Scientist: The target is an ASCH domain-containing protein from Actinomycetes: MTERRINIRKPYFDLIKNGVKTVEVRVGYPGMRKIAAGQVLVFRSGDESCRTEVVKVVEYPSFEAMADAEDIAAIGGDMGRGELLAACRDIYPPEKEALGVLAIHLRRPTT

The starting binder is a nanobody: EVQLVESGGGLVQPGRSLTLSCAASGFNFRAFFMGWYRQAPGKQRELVAAIRSKYIYYADSVKGRFTISRDNAKNSIYLQMNSLRPEDTALYYCARLRMHSDDDDGLYWGQGTQVTVSS

Backbone model:
Amino acid sequence: MTERRINIRKPYFDLIKNGVKTVEVRVGYPGMRKIAAGQVLVFRSGDESCRTEVVKVVEYPSFEAMADAEDIAAIGGDMGRGELLAACRDIYPPEKEALGVLAIHLRRPTT
Amino acid sequence: EVQLVESGGGLVQPGRSLTLSCAASGFNFRAFFMGWYRQAPGKQRELVAAIRSKYIYYADSVKGRFTISRDNAKNSIYLQMNSLRPEDTALYYCARLRMHSDDDDGLYWGQGTQVTVSS
């Protein structure tokens, strides 16, 4: 079984831990493309961790295509389309977006 | 470009209150968690509180004493600090937080505003 550790800032860590955020957004770096259904992702913030399991990974050609197809609330909680796009584009300039947009669907942490 | 300007720090006695303010510009303010970090001498910078929409975080050390708030019309956040203690003494920074840390830390902060709690 392959575990992959991902560091994430505390406020976003809490969204995953509380079950609000069930979709993680990345771009198509080679390492990210290795993430597949059944893999365990362990999100970390300081000394805390939260285990999740990948349900599926859906690829989009752009953040706009992803925002049109995915449940935005599952990505960012109480967030509008424009806000999601702004947040994604702040992290990833157009050349990174062009690598492909990966929507990584997660099962919630065990209660 | 991103600019964050903190204000409201000062010297106060233990048990008193202060309100910090941060004015932001140069980005889609509503899209991001905004937060307060603090750094005491010889310590690492720590996240004290953060807010985006209805989602609010407080560090355990300030929970119940500090209140973060946000005014999207003024592109501003505030930190109401009640029941101040000497251990709250630090340089306080306003910050914009990214969704995750794939790139740079993504933290923008200004000069900070000093809070000193002393008898």
């Amino acid at each position: 079984m392959t575990e992959r550790r991902i560091n994430i800032r505390k406020p976003y860590f809490d969204l995953i831990k509380n079950g609000v955020k069930t979709v993680e957004v990345r771009v198509g770096y080679p390492g990210m493309r290795k993430i597949a259904a059944g893999q365990v992702l362990v999100f970390r913030s300081g000394d805390e961790s939260c285990r999740t399991e990948v349900v599926k990974v859906v690829e989009y050609p752009s953040f706009e295509a992803m925002a049109d197809a995915e449940d935005i609330a599952a990505i960012g909680g109480d967030m509008g389309r424009g806000e999601l796009l702004a947040a994604c584009r702040d992290i990833y300039p157009p050349e990174k977006e062009a690598l492909g947009v990966l929507a990584i669907h997660l099962r919630r942490p065990t209660t | 470009e991103v600019q964050l300007v903190e204000s409201g720090g000062g010297l106060v006695q233990p048990g008193r209150s202060l309100t910090l303010s941060c004015a932001a510009s140069g980005f889609n303010f509503r899209a991001f968690f905004m937060g307060w970090y603090r750094q005491a001498p010889g310590k690492q910078r720590e996240l004290v509180a953060a807010i985006r929409s209805k989602y609010i975080y407080y560090a355990d050390s300030v929970k119940g004493r500090f209140t973060i708030s946000r005014d999207n019309a003024k592109n501003s956040i505030y930190l109401q600090m009640n029941s101040l203690r000497p251990e709250d003494t630090a340089l306080y920074y306003c910050a914009r937080l990214r969704m995750h840390s794939d790139d740079d830390d993504g933290l923008y902060w200004g000069q900070g505003t000093q809070v000193t709690v002393s008898s």

Where do they meet?

Colleague: Every structure and outcome here is computed, not measured. Numbering runs sequentially along each chain, without an antibody scheme. CDR1 lies against the target helix bearing E83, A87 and D90. CDR2 covers target G76 to M79 and reaches K10 and L15, while CDR3 meets target R9, Y12, V25, R26 and D90 to Y92.

Scientist: Would F32I, R98K and L107F together disrupt binding?

Colleague: Yes, predicted binding is badly disrupted. Binder F32 originally rests on target A87 and D90, binder R98 forms a salt bridge and backbone hydrogen bond with that same D90, and binder L107 touches target R9. The candidate has no reliable placement, and no single mutation can be blamed.

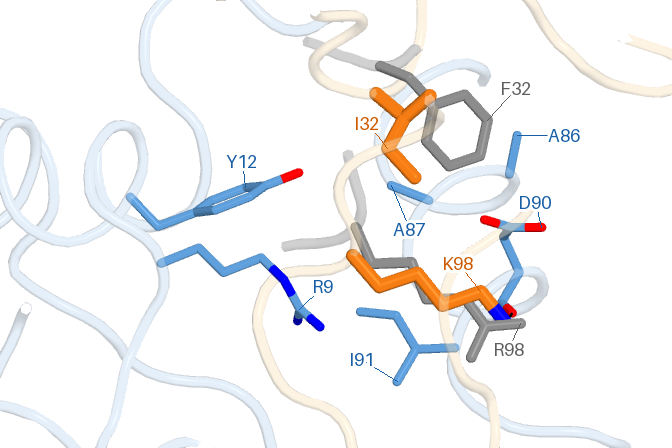
R98K and F32I near target A87, D90 and I91, with old side chains gray, new ones orange and target residues blue. The close-ups each come from a single predicted structure, whose polar contacts are dashed; only those that persist from model to model count as bonds in the text.

Scientist: Does K54S help or hurt?

Colleague: It hurts greatly in the prediction, leaving no trustworthy pose. This CDR2 lysine only grazes target D78. Its positive charge may suit the acidic neighborhood, but the contacts don't explain so large a loss.

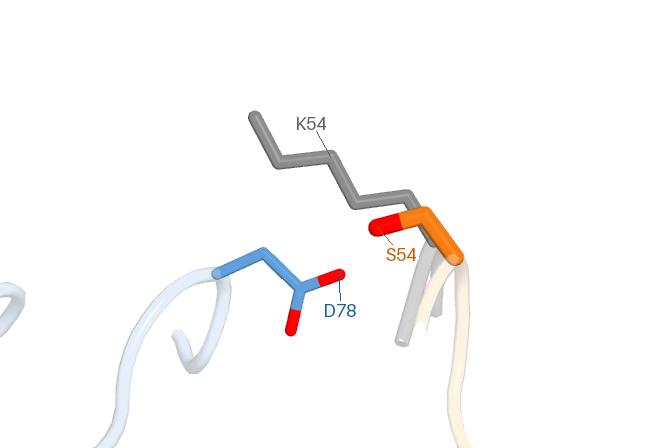
K54S beside target D78.

Scientist: Is H100V an improvement or a regression?

Colleague: A predicted regression. The CDR3 histidine hydrogen-bonds to target Y92 and the V25 backbone, and lies against R26, I91 and Y92. Valine's short side chain cannot hydrogen-bond, which may be why the candidate finds no convincing fit.

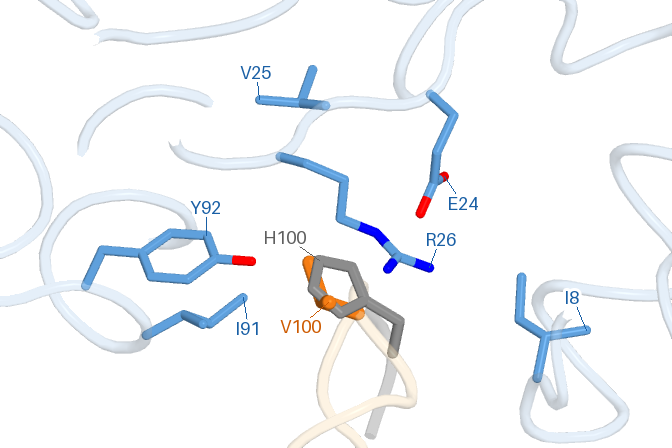
H100V among target V25, R26, I91 and Y92.

Scientist: Sort Y57S into one of three bins: stronger binder, weaker binder, or no change.

Colleague: A much stronger predicted binder, and it becomes the working design. The CDR2 tyrosine leans on target K10; serine keeps that contact, adds P11 and hydrogen-bonds to D14. Binder F33 and A50 gain contacts with target L15 and P11 respectively, while binder L47 leaves P11. A small polar residue plausibly lets this face settle against the helix.

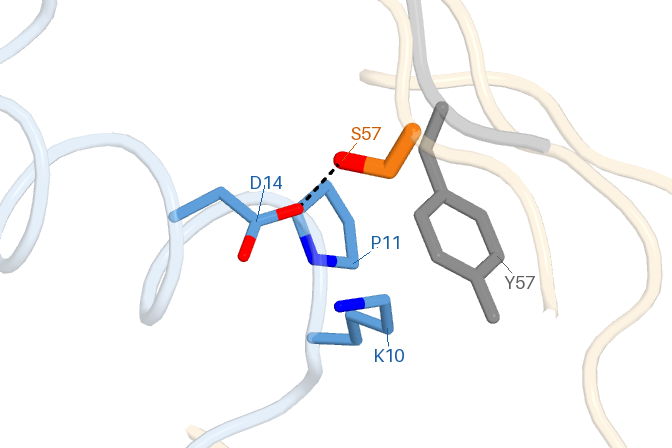
Y57S beside target K10, P11 and D14.

Scientist: Would N28I, D103S and D104E disrupt binding?

Colleague: No, they enhance modelled binding, and all three carry forward. In CDR3, S103 makes a backbone hydrogen bond to target R9, where the aspartate has no lasting contact. Binder positions 28 and 104 stay at the fringe, by target A86 and R9 respectively. The new bond may contribute, but the effects can't be separated.

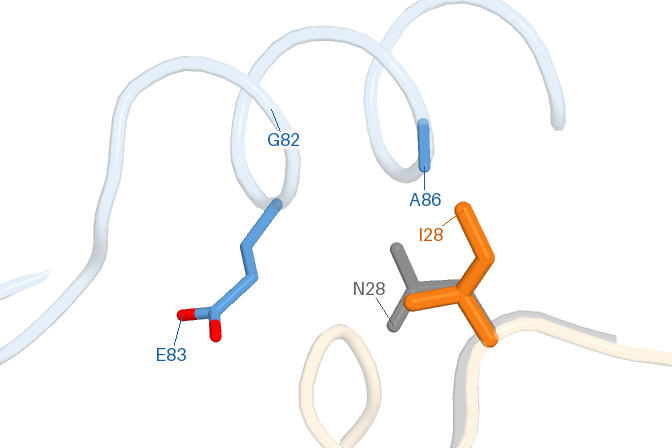
N28I near target G82, E83 and A86.

Scientist: Do S57K, Y58D and M99Y help or hurt?

Colleague: They hurt severely, with no dependable complex predicted. The candidate gives up the serine that bonds to target D14 and puts an acid where binder Y58 skims target K10. Binder M99 nestles among target Y12, A87, C88 and I91, where a rigid tyrosine may not fit as flexible methionine does.

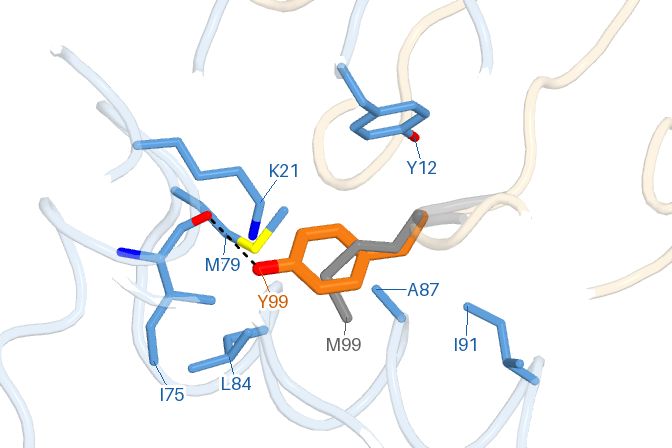
M99Y among target Y12, A87 and I91.

Scientist: Is R30G an improvement or a regression over the working design?

Colleague: Neither; it is predicted to perform on par, and R30 stays. The CDR1 arginine forms a salt bridge with target E83, which glycine hardly reaches. That charge pair apparently adds little, perhaps because water competes for it.

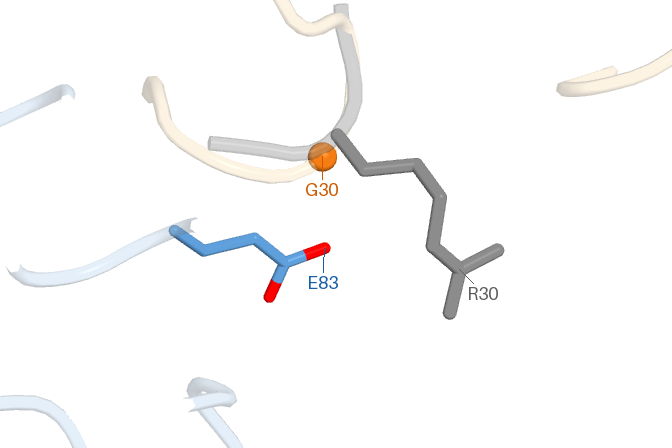
R30G beside target E83.

Scientist: Where does L97F fall: stronger, weaker or unchanged?

Colleague: Stronger, by prediction, so F97 joins the working design. Both side chains sit in CDR3 against target R9 and P11. The ring may cover them more fully, though the unchanged partners don't establish a reason.

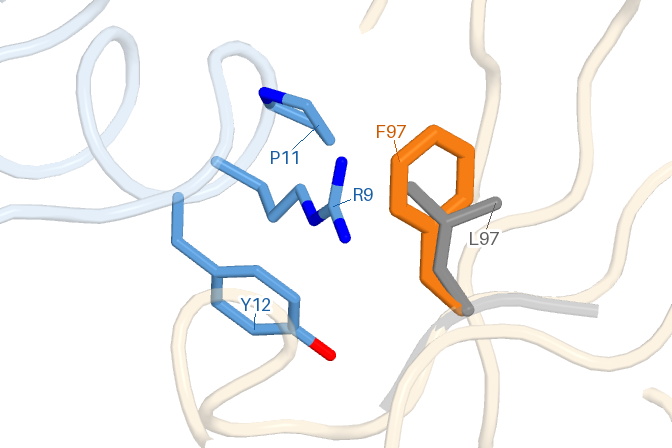
L97F near target R9, P11 and Y12.

Scientist: Would R52L disrupt binding?

Colleague: Yes, expected binding drops sharply. The CDR2 arginine pairs with target D78, hydrogen-bonds to the G76 backbone and lies along M79. Leucine merely brushes G76 and M79. Binder Y55 also loses its bond to the target D78 backbone, although binder S53 gains contact with D78. This site seems to need a long, positive hydrogen-bond donor.

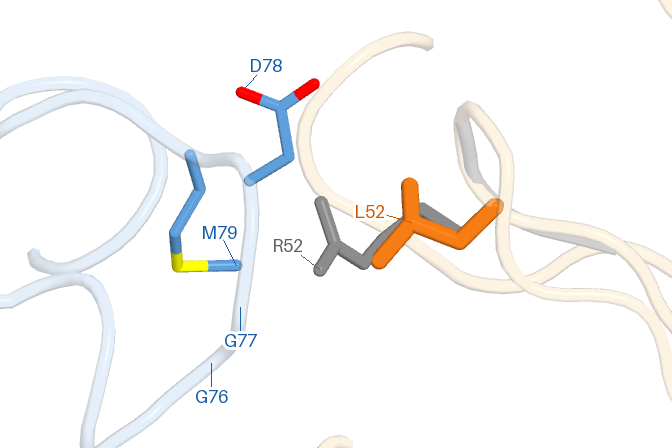
R52L beside target G76, G77, D78 and M79.

Scientist: Do R30H, Y55I and D105I help or hurt?

Colleague: They hurt computed binding a great deal. Binder I55 keeps tyrosine's contacts with target L15, G77 and D78, but loses V20 and the D78 backbone bond. Binder H30 still meets target E83, and binder position 105 remains marginal. Losing the tyrosine is a plausible cause, though it isn't isolated.

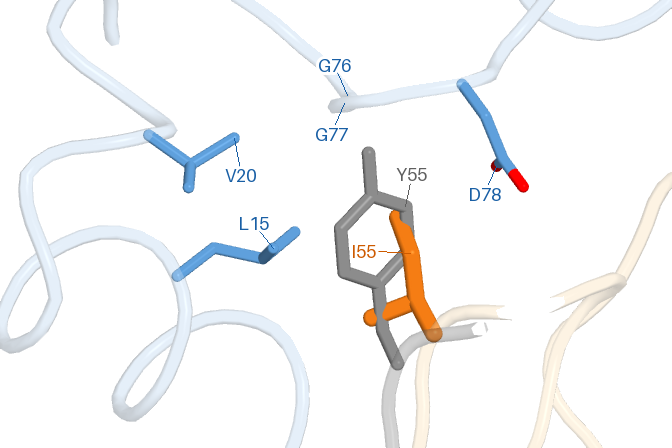
Y55I among target L15, V20, G77 and D78.

Scientist: Is the candidate with F32R, A50K and R96N an improvement or a regression?

Colleague: A large predicted regression, with no credible placement. It removes the binder's ring over target A87 and D90, puts a long lysine where alanine meets target P11, and eliminates the salt bridge from binder R96 to target D90. Any of these could matter.

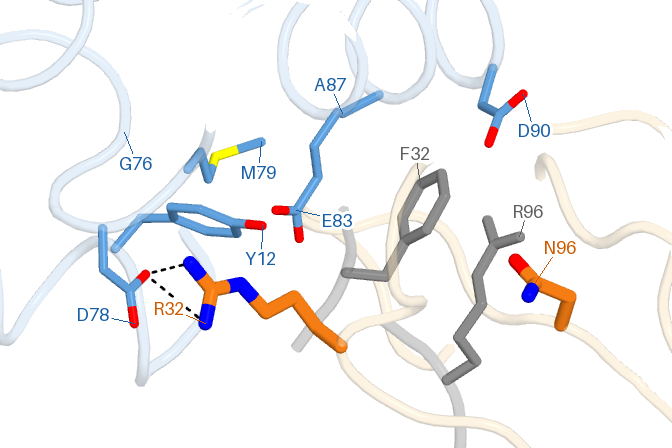
F32R and R96N near target E83, A87 and D90.

Scientist: Sort A31M with H100Y and S101Q: stronger, weaker or no change?

Colleague: Much weaker, as modelled. Binder M31 still touches target E83. Binder Y100 keeps the target V25 backbone bond, but trades R26 and Y92 for K21, E24 and A87, and binder Q101 newly reaches target R9 and Y12. Meanwhile binder F32 and R96 lose their hold around target D90. The pose appears to shift, with the new contacts failing to repay the old.

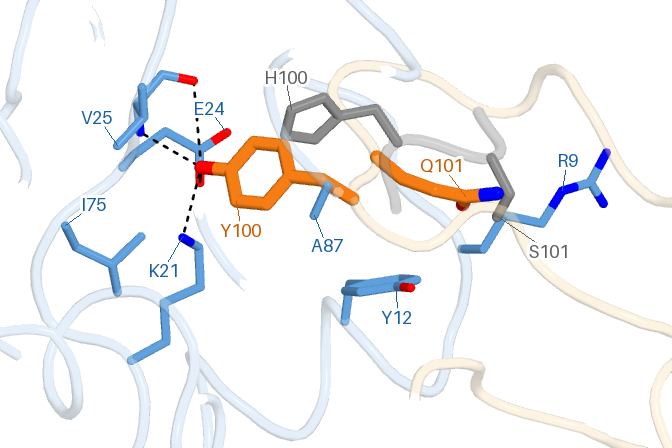
H100Y and S101Q near target R9, Y12, K21, E24 and V25, with the old binder laid onto the new pose.

Scientist: Would F32Y disrupt binding?

Colleague: Yes, predicted binding weakens. Tyrosine keeps the contacts with target A87 and D90 and adds a hydrogen bond to the A86 backbone, but binder R52 comes away from target M79. Accommodating the hydroxyl may cost more than its bond returns.

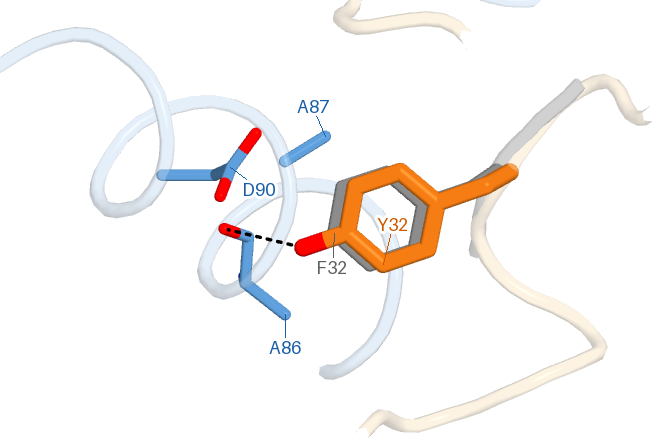
F32Y beside target A86, A87 and D90.

Scientist: Do S57Y, F97M and H100G help or hurt?

Colleague: They hurt heavily in the prediction. Restoring binder Y57 forfeits the bond to target D14, and binder G100 loses histidine's bonds to target V25 and Y92. Binder M97 retains target R9 and P11. The earlier single mutations make positions 57 and 100 the likelier culprits.

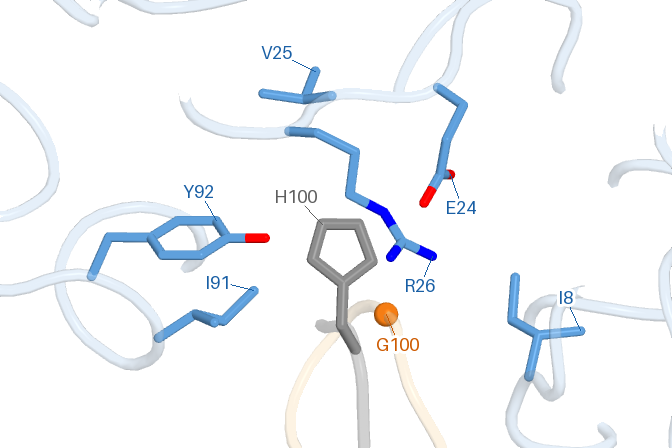
H100G among target V25, R26, I91 and Y92.

Scientist: Are F32W, R52K and Y55F together an improvement or a regression?

Colleague: A steep computed regression, although each looks conservative. Binder W32 adds contact with target A86. Binder K52 bonds to the target G76 and D78 backbones, but lacks arginine's D78 salt bridge and M79 contact. Binder F55 preserves the ring's packing without the hydrogen bond to target D78. The exact polar groups in CDR2 may matter, though tryptophan's bulk could also contribute.

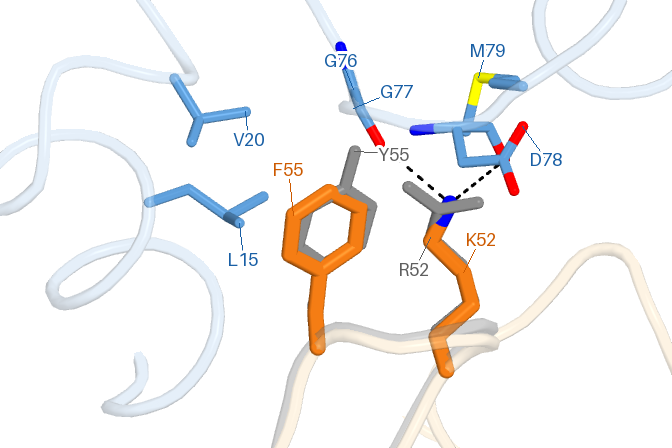
Y55F and R52K near target L15, V20 and G76 to M79.

Scientist: Which bin suits G106Q: stronger, weaker or no change?

Colleague: No change is predicted, so G106 stays. This CDR3 glycine only skirts target R9, and glutamine finds no consistent partner, suggesting a position with little role in the interface.

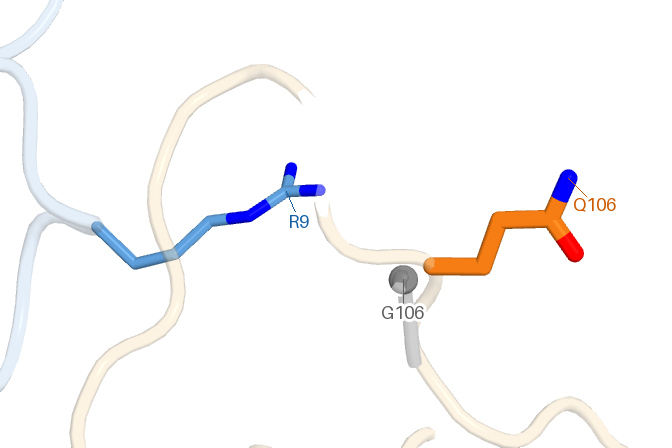
G106Q near target R9.

Scientist: Would I28L, R52L and S57Y disrupt binding?

Colleague: Yes, modelled binding falls a long way. Binder L28 sits closer against target E83 and A86, but the arginine's bonds to target G76 and D78 vanish, as does the serine's to target D14. Binder M99 also loses target A87 and C88. That agrees with the single mutations at 52 and 57.

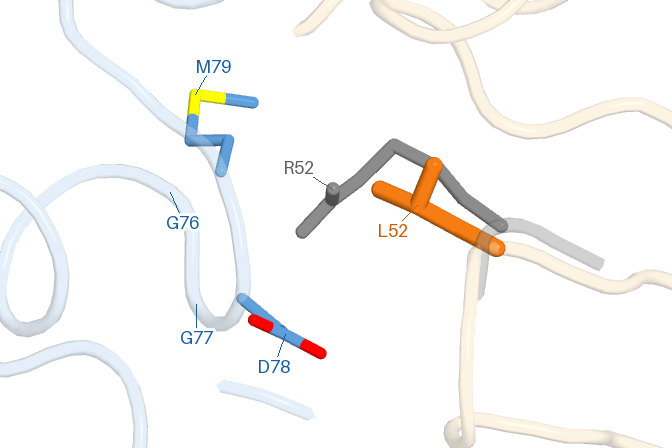
R52L near target G76, G77, D78 and M79.

Scientist: Which design is best overall?

Colleague: The one carrying N28I, Y57S, L97F, D103S and D104E, predicted to bind far better than the start, with a confidently modelled interface: EVQLVESGGGLVQPGRSLTLSCAASGFIFRAFFMGWYRQAPGKQRELVAAIRSKYISYADSVKGRFTISRDNAKNSIYLQMNSLRPEDTALYYCARFRMHSDSEDGLYWGQGTQVTVSS

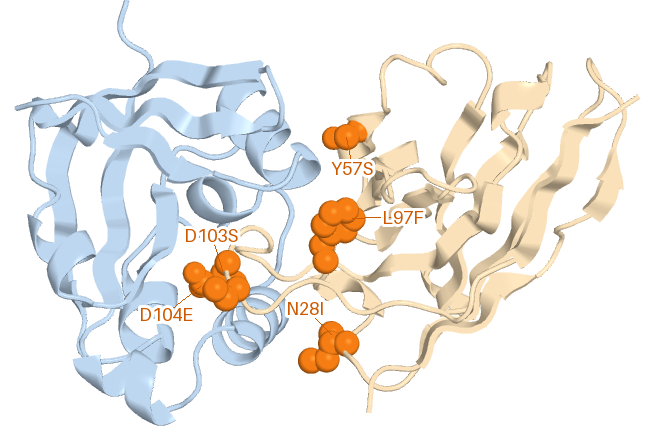
The whole final complex, with the target pale blue, the binder pale orange and side chains that differ from the start as orange spheres.

Scientist: What does this target want from a binder?

Colleague: The predictions favor arginine at binder position 52 against target G76 to M79, histidine at 100 bonding to target V25 and Y92, and a small polar serine at 57 facing target D14. They favor phenylalanine at 97 over target R9 and P11, and at 32 over target A87 and D90. Binder K54 is worth keeping despite its slight contact. Binder Y55, R96, R98 and M99 also appear to carry the interface, though that evidence comes from combined mutations.

Binder positions 30 and 106 tolerate the single changes tried. The predictions discourage tyrosine at 57, aliphatic replacements at 52 or 100, and assuming that a similar side chain or an extra hydrogen bond makes a safe swap.